Researcher: Which surface of the target does the binder cover? The target is the methylated-DNA-[protein]-cysteine S-methyltransferase DNA binding domain-containing protein from unclassified Spirochaetota, and the binder is a 66-residue minibinder.

Target sequence: MPLVKVSNKSIGIAAFAEGGVIRELSVGGGGFADEYSEEDEGIYRQFRDYLDRKNFVFDLKLDLSILTPFQKIVFAELVKIPAGRTVTYRELASRVKGPGHARAVARAIAANPYPVVIPCHRVVGVNSLGGYSGGFEPVRDPVAGLIHKVRLLRHEGVNLPAFGAYPE

Starting binder, the first parent sequence: MSDLRRVARRLRAAYRRSAAASRSGSSDFGFSRDDLRAIFFDLAYYVMGLSKEETEREFKEFLKEL

A model of the two together, with the target as the first chain:
């Protein structure tokens, strides 16, 4: 059972932490009451501030032992993308290994165990939200994933009018 | 196409919930129709491989039941 649950009307964040280190984190729909134990108050406050738009920057400890070496490299670049901004998969790949690695970057991002805190939602396709062609997979549920992605981007003030253009 | 109908149901449900949250005076923004278009097209065109014309037609039908 998550030890920290925080929501507004549209976005919910749930996390399990041990000794101040986040072990599990999920994002979903909101509308539930906040819940946390006193030892997790610092984690709670950062999520609450994010949902209240008071602060989009996290200073949280994550269990990185579950990440592959490539994920660690990709996620180090991801956390540099500020709220209200997006980059493309190709741009992010150029920061990691080079633009030809966009699919590998997308795969690493799709397996992100710490959404929101590691801001994978800020990476988009040139003409799409997620660039789902060719083996890129949001974990298990692409419908939920895209809904949450749009909610997070809107929450951070990103304008999405360019998506849906169809180069054929 | 049964996958697309399931997607459409889930997306409409999420849209209606977000619209209700916006009307209750929350500072949170609900989904716009542009947001729905972006999500629908990603799934139909890029993931499911519908043609552009099929995707446009299916999105038009999706909006009728919104």
């Amino acid at each position: 059972m998550p030890l920290v649950k925080v929501s507004n009307k549209s976005i919910g964040i749930a996390a399990f932490a041990e000794g101040g280190v986040i072990r599990e984190l999920s994002v979903g729909g909101g509308g539930f009451a906040d819940e946390y134990s006193e030892e997790d108050e610092g984690i709670y406050r950062q999520f609450r501030d994010y949902l209240d738009r008071k602060n989009f920057v996290f200073d949280l400890k994550l269990d990185l032992s579950i990440l592959t070496p490539f994920q660690k490299i990709v996620f180090a670049e991801l956390v540099k993308i500020p709220a209200g901004r997006t980059v493309t998969y190709r741009e992010l790949a150029s920061r990691v290994k080079g633009p030809g690695h966009a699919r590998a970057v997308a795969r690493a991002i799709a397996a992100n165990p710490y959404p929101v805190v590691i801001p994978c939602h800020r990476v988009v396709g040139v003409n799409s939200l997620g660039g789902y062609s060719g083996g890129f997979e949001p974990v298990r549920d692409p419908v939920a994933g895209l809904i949450h992605k749009v909610r997070l981007l809107r929450h951070e003030g990103v304008n999405l009018p360019a998506f849906g253009a169809y180069p054929e | 196409m049964s996958d697309l109908r399931r997607v459409a149901r889930r997306l409409r449900a999420a849209y209606r919930r977000s619209a209700a949250a916006s009307r209750s005076g929350s500072s949170d923004f609900g989904f716009s129709r542009d947001d729905l278009r972006a999500i629908f097209f990603d799934l139909a065109y890029y993931v499911m491989g519908l043609s552009k014309e099929e995707t446009e037609r299916e999105f038009k039908e999706f909006l009728k039941e919104l």

Modeller: Its centre is a greasy helical patch on the target: Pro142, Val143, Leu146, Ile147 and Val150. Charged residues lie around it, with Asp141 on one side and Arg151 and Arg154 on another. Loops carrying Lys9, Leu129 and Phe163 to Tyr166 complete the surface. The binder's first two helices and the loop between them supply most of the contacts. Every structure and outcome here is computed by a prediction model; no experiment has tested any of it.

Researcher: Tell me whether Leu11Gln, Ser24Glu and Arg37Glu together improve the affinity of this binder for the target.

Modeller: No, predicted affinity drops sharply. In the parent sequence, Leu11 on the first helix rests against the target's Ile147, while Ser24 and Arg37 make only marginal contact. The mutant has no reliably placed complex, so its new contacts can't be read. Polar Gln probably suits greasy Ile147 less well, but the three edits can't be separated.

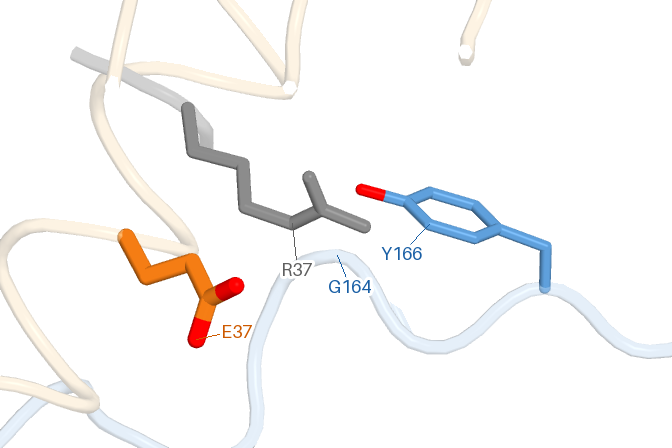
Arg37Glu laid onto the earlier design's pose, with the old side chain in gray, the new one in orange and the target's Gly164 and Tyr166 in blue. Throughout, dashed lines are the polar contacts of just the one model drawn; the text counts only contacts that most of the models share.

Researcher: Does the Tyr46Asp, Lys52Arg variant weaken or strengthen the association with the target?

Modeller: Weakens it, by a large predicted margin. Tyr46, on the second helix, lies against the target's Ser128; Lys52, on the third, only grazes Tyr166 and Glu168. The model can't settle on a pose for the mutant. Asp lacks the broad aromatic ring of Tyr, a likely loss, whereas Lys52Arg keeps its positive charge.

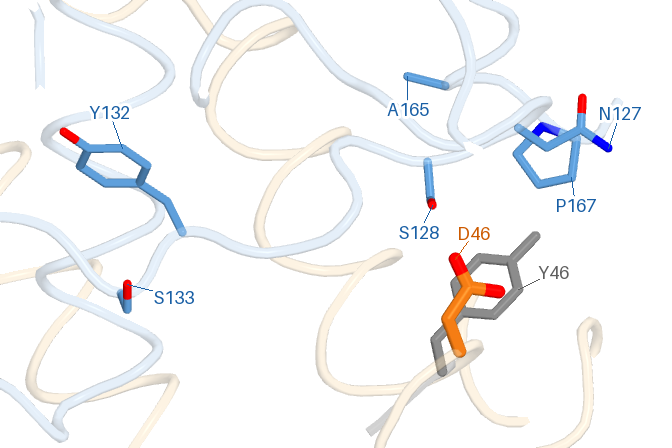
Tyr46Asp beside the target's Asn127, Ser128, Tyr132, Ser133, Ala165 and Pro167.

Researcher: Say whether Ser27Leu, Asp42Thr and Lys52Arg raise binding.

Modeller: They don't; predicted binding is flat. In the loop, Leu27 gains contact with the target's Lys9. On the second helix, Thr42 keeps a hydrogen bond to the backbone of Leu129, loses the one to Gly130 and reaches Leu146. Arg52 now touches Pro167. Against that, the binder's Leu11 and Ala14 both lose Ile147, so gains and losses may offset. The parent sequence stays, but Lys52Arg is evidently tolerated in this company.

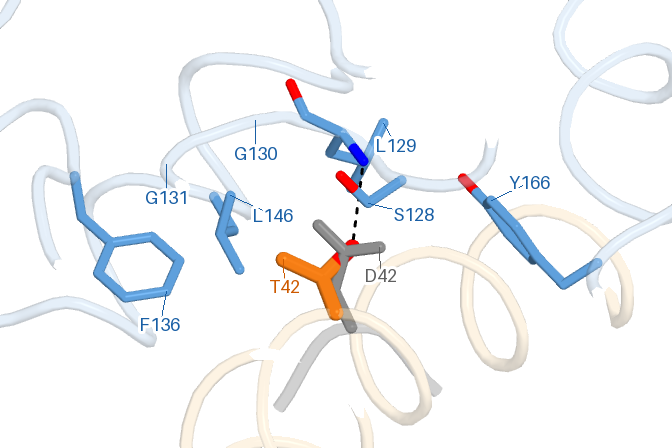
Asp42Thr near the target's Ser128, Leu129, Gly130, Gly131, Phe136, Leu146 and Tyr166.

Researcher: Does pairing Ser27Asn with Arg37Ser strengthen how the binder holds onto the target?

Modeller: No, binding is predicted to get much weaker. Ser27 has no lasting contact in the parent sequence, and Arg37 on the second helix only brushes Gly164 and Tyr166. The mutant's placement is too uncertain to interpret, and those slight contacts don't explain so large a fall.

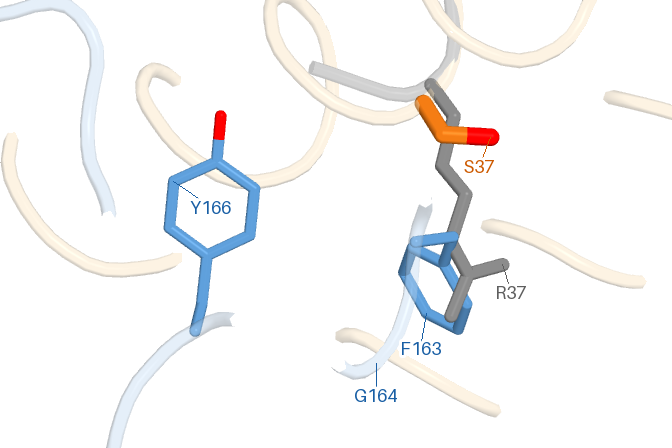
Arg37Ser with the target's Phe163, Gly164 and Tyr166.

Researcher: Do Leu11Glu, Asp28Asn and Ala38Leu improve affinity?

Modeller: No, computed affinity falls heavily. Leu11 touches the target's Ile147, loop residue Asp28 forms a salt bridge with Arg53, and Ala38 on the second helix fits against Leu129 and Phe163. No trustworthy pose emerges for the mutant. Neutral Asn can't replace the charge pairing with Arg53, which may contribute, though any of the three edits could be responsible.

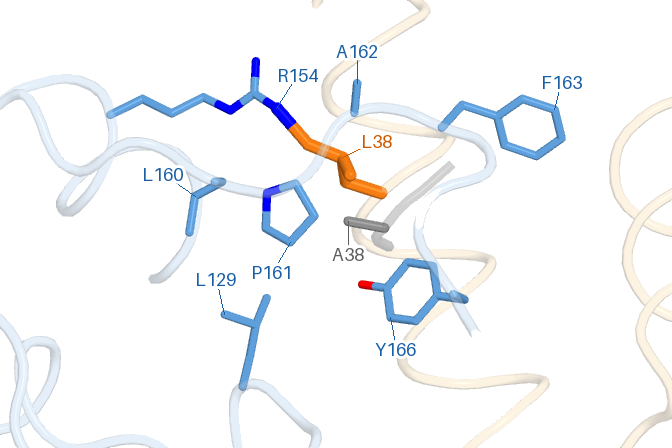
Ala38Leu beside the target's Leu129, Arg154, Leu160, Pro161, Ala162, Phe163 and Tyr166.

Researcher: Does the Arg17Leu, Asp35Trp, Phe41Tyr variant weaken or strengthen the association?

Modeller: The prediction is a large weakening. Arg17 makes no steady contact beforehand. On the second helix, Asp35 touches Val150 and pairs by charge with the target's Arg154, while Phe41 covers Tyr166. The mutant's pose is unreliable. Trp35 has no negative charge to offer Arg154, a plausible but unisolated cause.

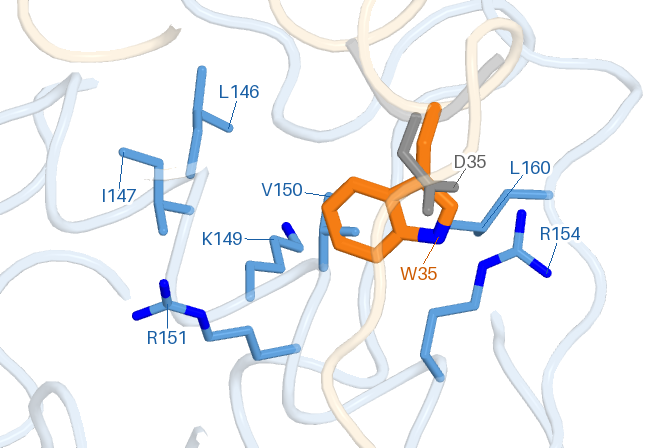
Asp35Trp laid onto the earlier design's pose, near the target's Leu146, Ile147, Lys149, Val150, Arg151, Arg154 and Leu160.

Researcher: Say whether Ser26Trp, Ser32Trp and Ile39Leu raise binding.

Modeller: They don't; they lower it greatly in the model. In the loop, Ser26 contacts the target's Lys9 and Ser32 hydrogen-bonds to Arg154. Ile39, on the second helix, fills a space among Leu129, Leu146, Ile147 and Val150. None of this can be traced in the mutant, which lacks a dependable pose. Two bulky Trp side chains replacing small Ser ones may be hard to fit.

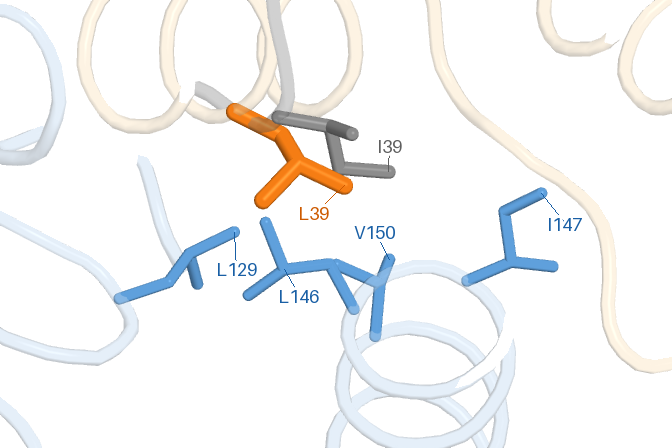
Ile39Leu laid onto the earlier design's pose, with the target's Leu129, Leu146, Ile147 and Val150.

Researcher: Do Phe31Asn and Tyr45Trp strengthen the hold on the target?

Modeller: No, predicted binding gets far weaker. Phe31 in the loop covers the target's Ile147 and Val150; Tyr45 on the second helix is only marginally near Pro167 and Glu168. The mutant can't be positioned with confidence. Asn is polar and probably a poor match for that greasy pair, although Tyr45Trp isn't ruled out as a cause.

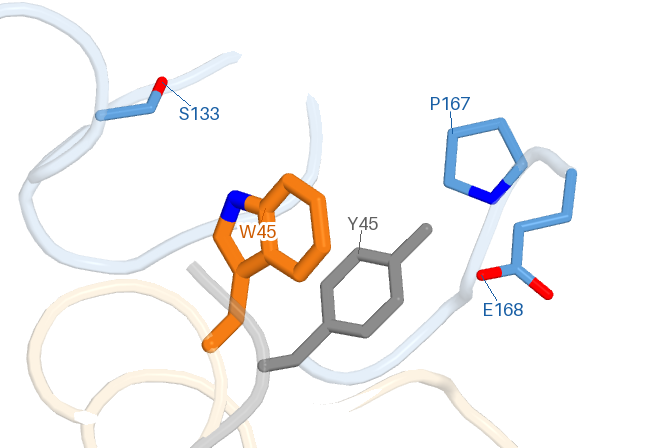
Tyr45Trp laid onto the earlier design's pose, near the target's Ser133, Pro167 and Glu168.

Researcher: Tell me whether Leu11Phe with Ile39Val improves affinity.

Modeller: No, affinity is predicted to drop a long way. Both parent side chains sit on the greasy patch, Leu11 at Ile147 and Ile39 across Leu129, Leu146, Ile147 and Val150. The mutant gives no firm pose. Both replacements are still greasy, but Phe is bulkier and Val smaller, so side-chain size may matter here too.

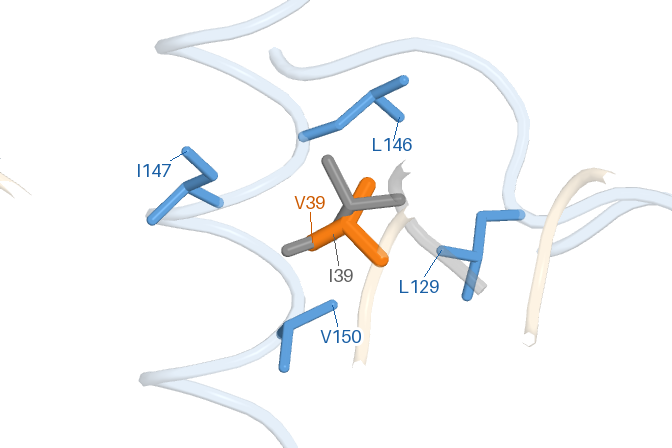
Ile39Val among the target's Leu129, Leu146, Ile147 and Val150.

Researcher: Does the Arg10Lys, Phe29Glu, Phe31Leu variant weaken or strengthen the association?

Modeller: Strengthens it, according to the prediction. On the first helix, Lys10 keeps both the salt bridge with the target's Asp141 and the contact with Val143. Loop residue 29 has no steady contact either way. Leu31 keeps Ile147 but gives up Val150; nearby, Leu11 gains Val143 and Ala14 loses Ile147. These contacts don't clearly explain the gain. All three edits carry forward into the new parent sequence.

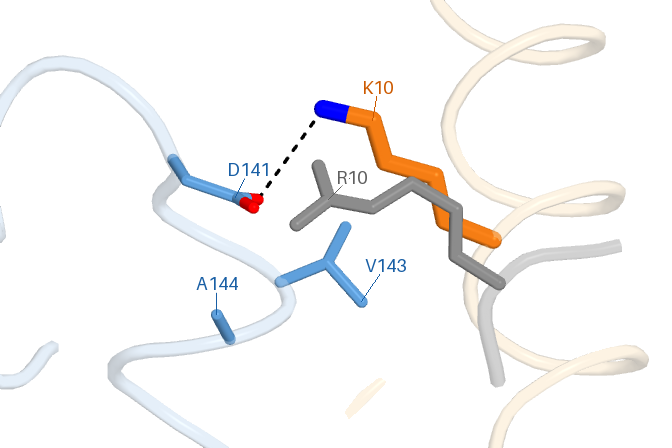
Arg10Lys beside the target's Asp141, Val143 and Ala144.

Researcher: On that parent, say whether Val7Tyr and Asp42Thr raise binding.

Modeller: They do, in the model. On the first helix, Tyr7 covers Pro142 as well as Val143, likely helped by its larger aromatic side chain. Thr42 keeps its hydrogen bond to the backbone of the target's Leu129, drops Gly130, and touches Ser128, Leu129 and Leu146. Tyr46 gains Asn127, Glu56 gains a hydrogen bond to Tyr166, and Leu43 loses Val143. Both edits are kept, their shares unknown.

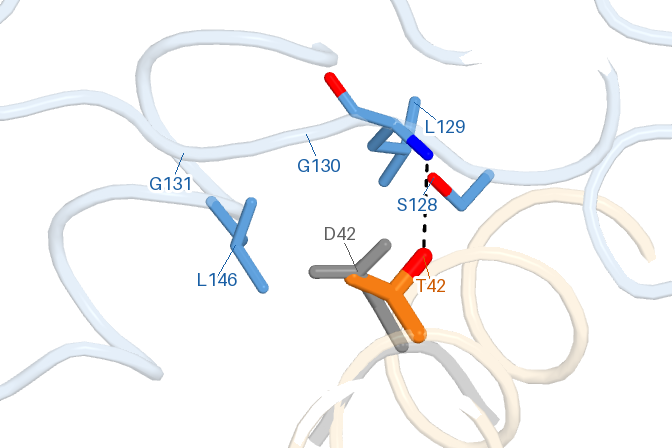
Asp42Thr with the target's Ser128, Leu129, Gly130, Gly131 and Leu146.

Researcher: Do Ala14Ser, Glu29Arg and Ala38Gln strengthen the hold?

Modeller: No, binding is predicted to be much weaker. Residue 14 stays at the fringe of Ile147. Glu29 has a salt bridge with the target's Arg53 in this parent; Arg29 loses it, as expected when like charges meet. Gln38 gains a hydrogen bond to the backbone of Pro161 but loses Phe163. Phe41 and Tyr45 also lose Tyr166, and Thr42 loses Ser128.

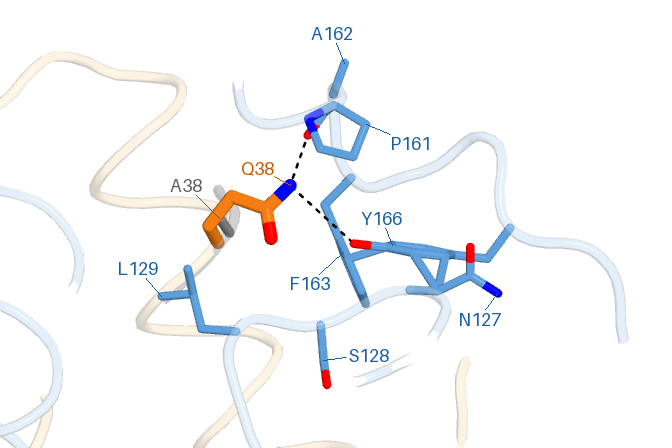
Ala38Gln near the target's Asn127, Ser128, Leu129, Pro161, Ala162, Phe163 and Tyr166.

Researcher: Do Ser26Asn, Thr55Ile and Glu56Asp improve affinity?

Modeller: No, predicted affinity drops, though less drastically. Asn26 has a weaker touch on the target's Lys9, and residue 55 on the third helix stays marginal to Tyr166. Asp56 loses the hydrogen bond and contact that Glu56 makes with Tyr166, perhaps because its side chain is shorter. Tyr46 also loses a hydrogen bond to the backbone of Ala165.

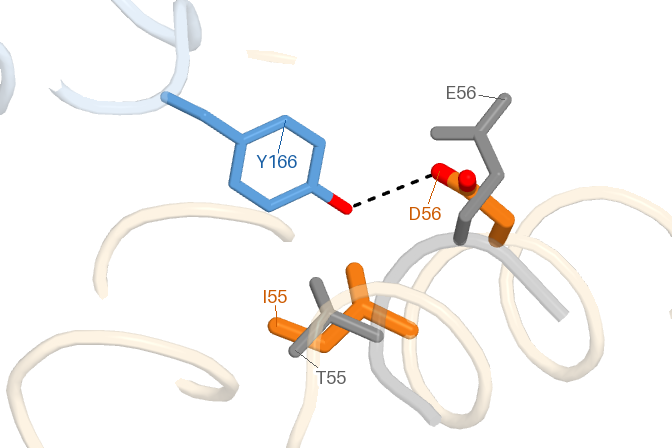
Thr55Ile and Glu56Asp beside the target's Tyr166.

Researcher: Does the Ser26Glu, Ser27Leu, Met48Leu variant weaken or strengthen the association?

Modeller: It is predicted to strengthen it. Glu26 touches the target's Lys9 less than Ser26 does, but Leu27 now lies along Lys9 and Ser10. Around them, Gly25's backbone hydrogen-bonds to Lys9 and Asp28 forms a salt bridge with it. Added negative charge near Lys9 plausibly helps. Leu11 loses Ile147, Tyr46 loses its bond to the backbone of Ala165, and residue 48 has no steady contact. The three edits join the parent sequence together.

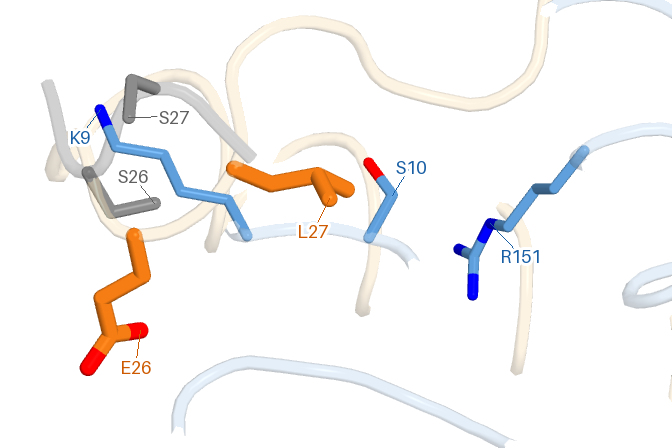
Ser26Glu and Ser27Leu, with the old binder laid onto the new pose, near the target's Lys9, Ser10 and Arg151.

Researcher: Say whether Leu4Phe, Asp34Glu and Tyr45Met raise binding.

Modeller: They don't; the prediction is flat. Residues 4 and 45 have no steady target contact before or after. Asp34, on the second helix, touches the target's Pro161, and Glu34 loses that. The contact seems to matter little here, and the parent sequence stands.

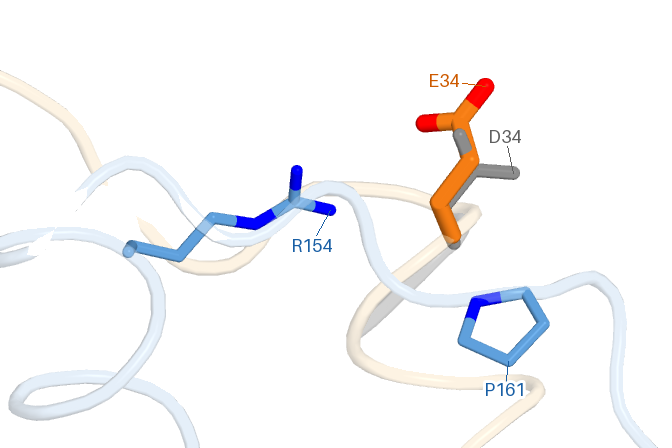
Asp34Glu with the target's Arg154 and Pro161.

Researcher: Do Tyr7Phe, Leu11Lys and Phe41Tyr strengthen the hold?

Modeller: No, binding is predicted to weaken severely. In the parent sequence, Tyr7 covers Pro142 and Val143, Leu11 touches Val143, and Phe41 lies against the target's Gly164. The mutant has no convincing pose. Charged Lys is probably unwelcome beside greasy Val143, but the other two edits may share the blame.

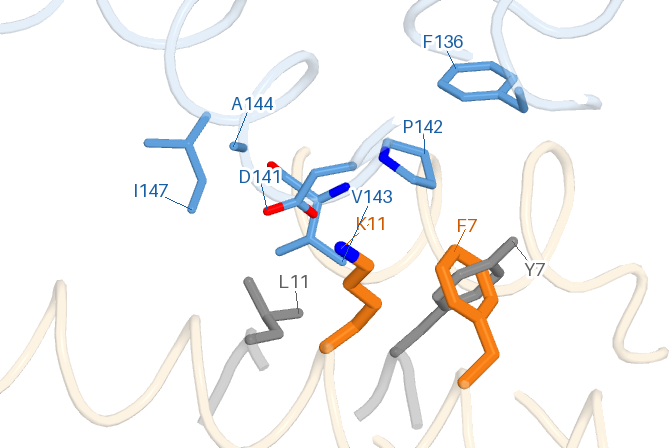
Tyr7Phe and Leu11Lys laid onto the earlier design's pose, near the target's Phe136, Asp141, Pro142, Val143, Ala144 and Ile147.

Researcher: Tell me whether Leu27His with Leu43Gln improves affinity.

Modeller: No, computed affinity falls steeply. His27 keeps the target's Lys9 but loses Ser10, and Asp28 loses its salt bridge with Lys9. On the second helix, Gln43 gives up Leu43's contacts with Pro142 and Leu146, as might be expected of a polar side chain on a greasy surface. Leu11 regains Ile147, evidently not enough to compensate.

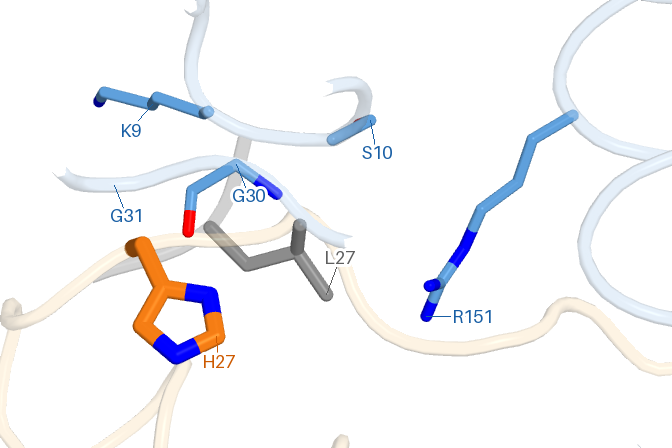
Leu27His beside the target's Lys9, Ser10, Gly30, Gly31 and Arg151.

Researcher: Does the Ala20Arg, Tyr45Met variant weaken or strengthen the association?

Modeller: Neither, by prediction. Residues 20 and 45 make no steady contact before or after. Elsewhere, Arg37 swaps a hydrogen bond to the backbone of the target's Gly164 for contact with Ala162, Asp34 loses Pro161, Phe41 gains Phe163 and Leu43 gains Val143. These shifts may roughly cancel, so the parent sequence is unchanged.

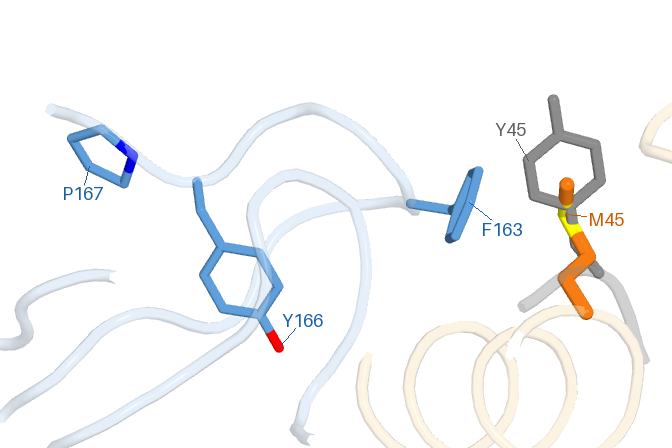
Tyr45Met near the target's Phe163, Tyr166 and Pro167.

Researcher: Which design is the overall best, then?

Modeller: The one from the Ser26Glu, Ser27Leu, Met48Leu mutant, which also carries Val7Tyr, Arg10Lys, Phe29Glu, Phe31Leu and Asp42Thr. It is predicted to be far better than the start, with a confident interface.

Final design: MSDLRRYARKLRAAYRRSAAASRSGELDEGLSRDDLRAIFFTLAYYVLGLSKEETEREFKEFLKEL

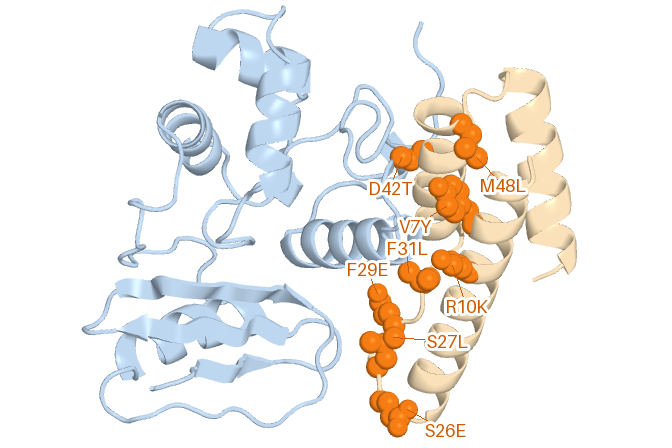
The whole final complex, with the target in pale blue, the binder in pale orange and the side chains that differ from the start as orange spheres.

Researcher: What does this target want from a binder?

Modeller: The predictions favor greasy side chains over the central patch: Leu at 11, 31 and 43, and Ile at 39. Every replacement tried at 11 and 39 comes with a large loss, though always alongside other edits. Tyr suits position 7, over Pro142 and Val143, and Tyr46 is best left alone.

Around that core, charges should match: Lys or Arg at 10 for the target's Asp141, Asp at 35 for Arg154, and Asp at 28 for Arg53 or Lys9. Leu27 and Glu26 appear together in a gain near Lys9, while Leu27 within another set is neutral. Thr42 is likewise neutral in one set and part of a gain in another. Small Ala38 looks worth keeping.

The predictions advise against polar or charged side chains on the greasy patch, positive charge at 29 near Arg53, and Trp at the crowded loop positions 26 and 32. Position 45 tolerates Met, so it offers freedom rather than grip. Because most edits arrive in groups, these are leanings, not proofs.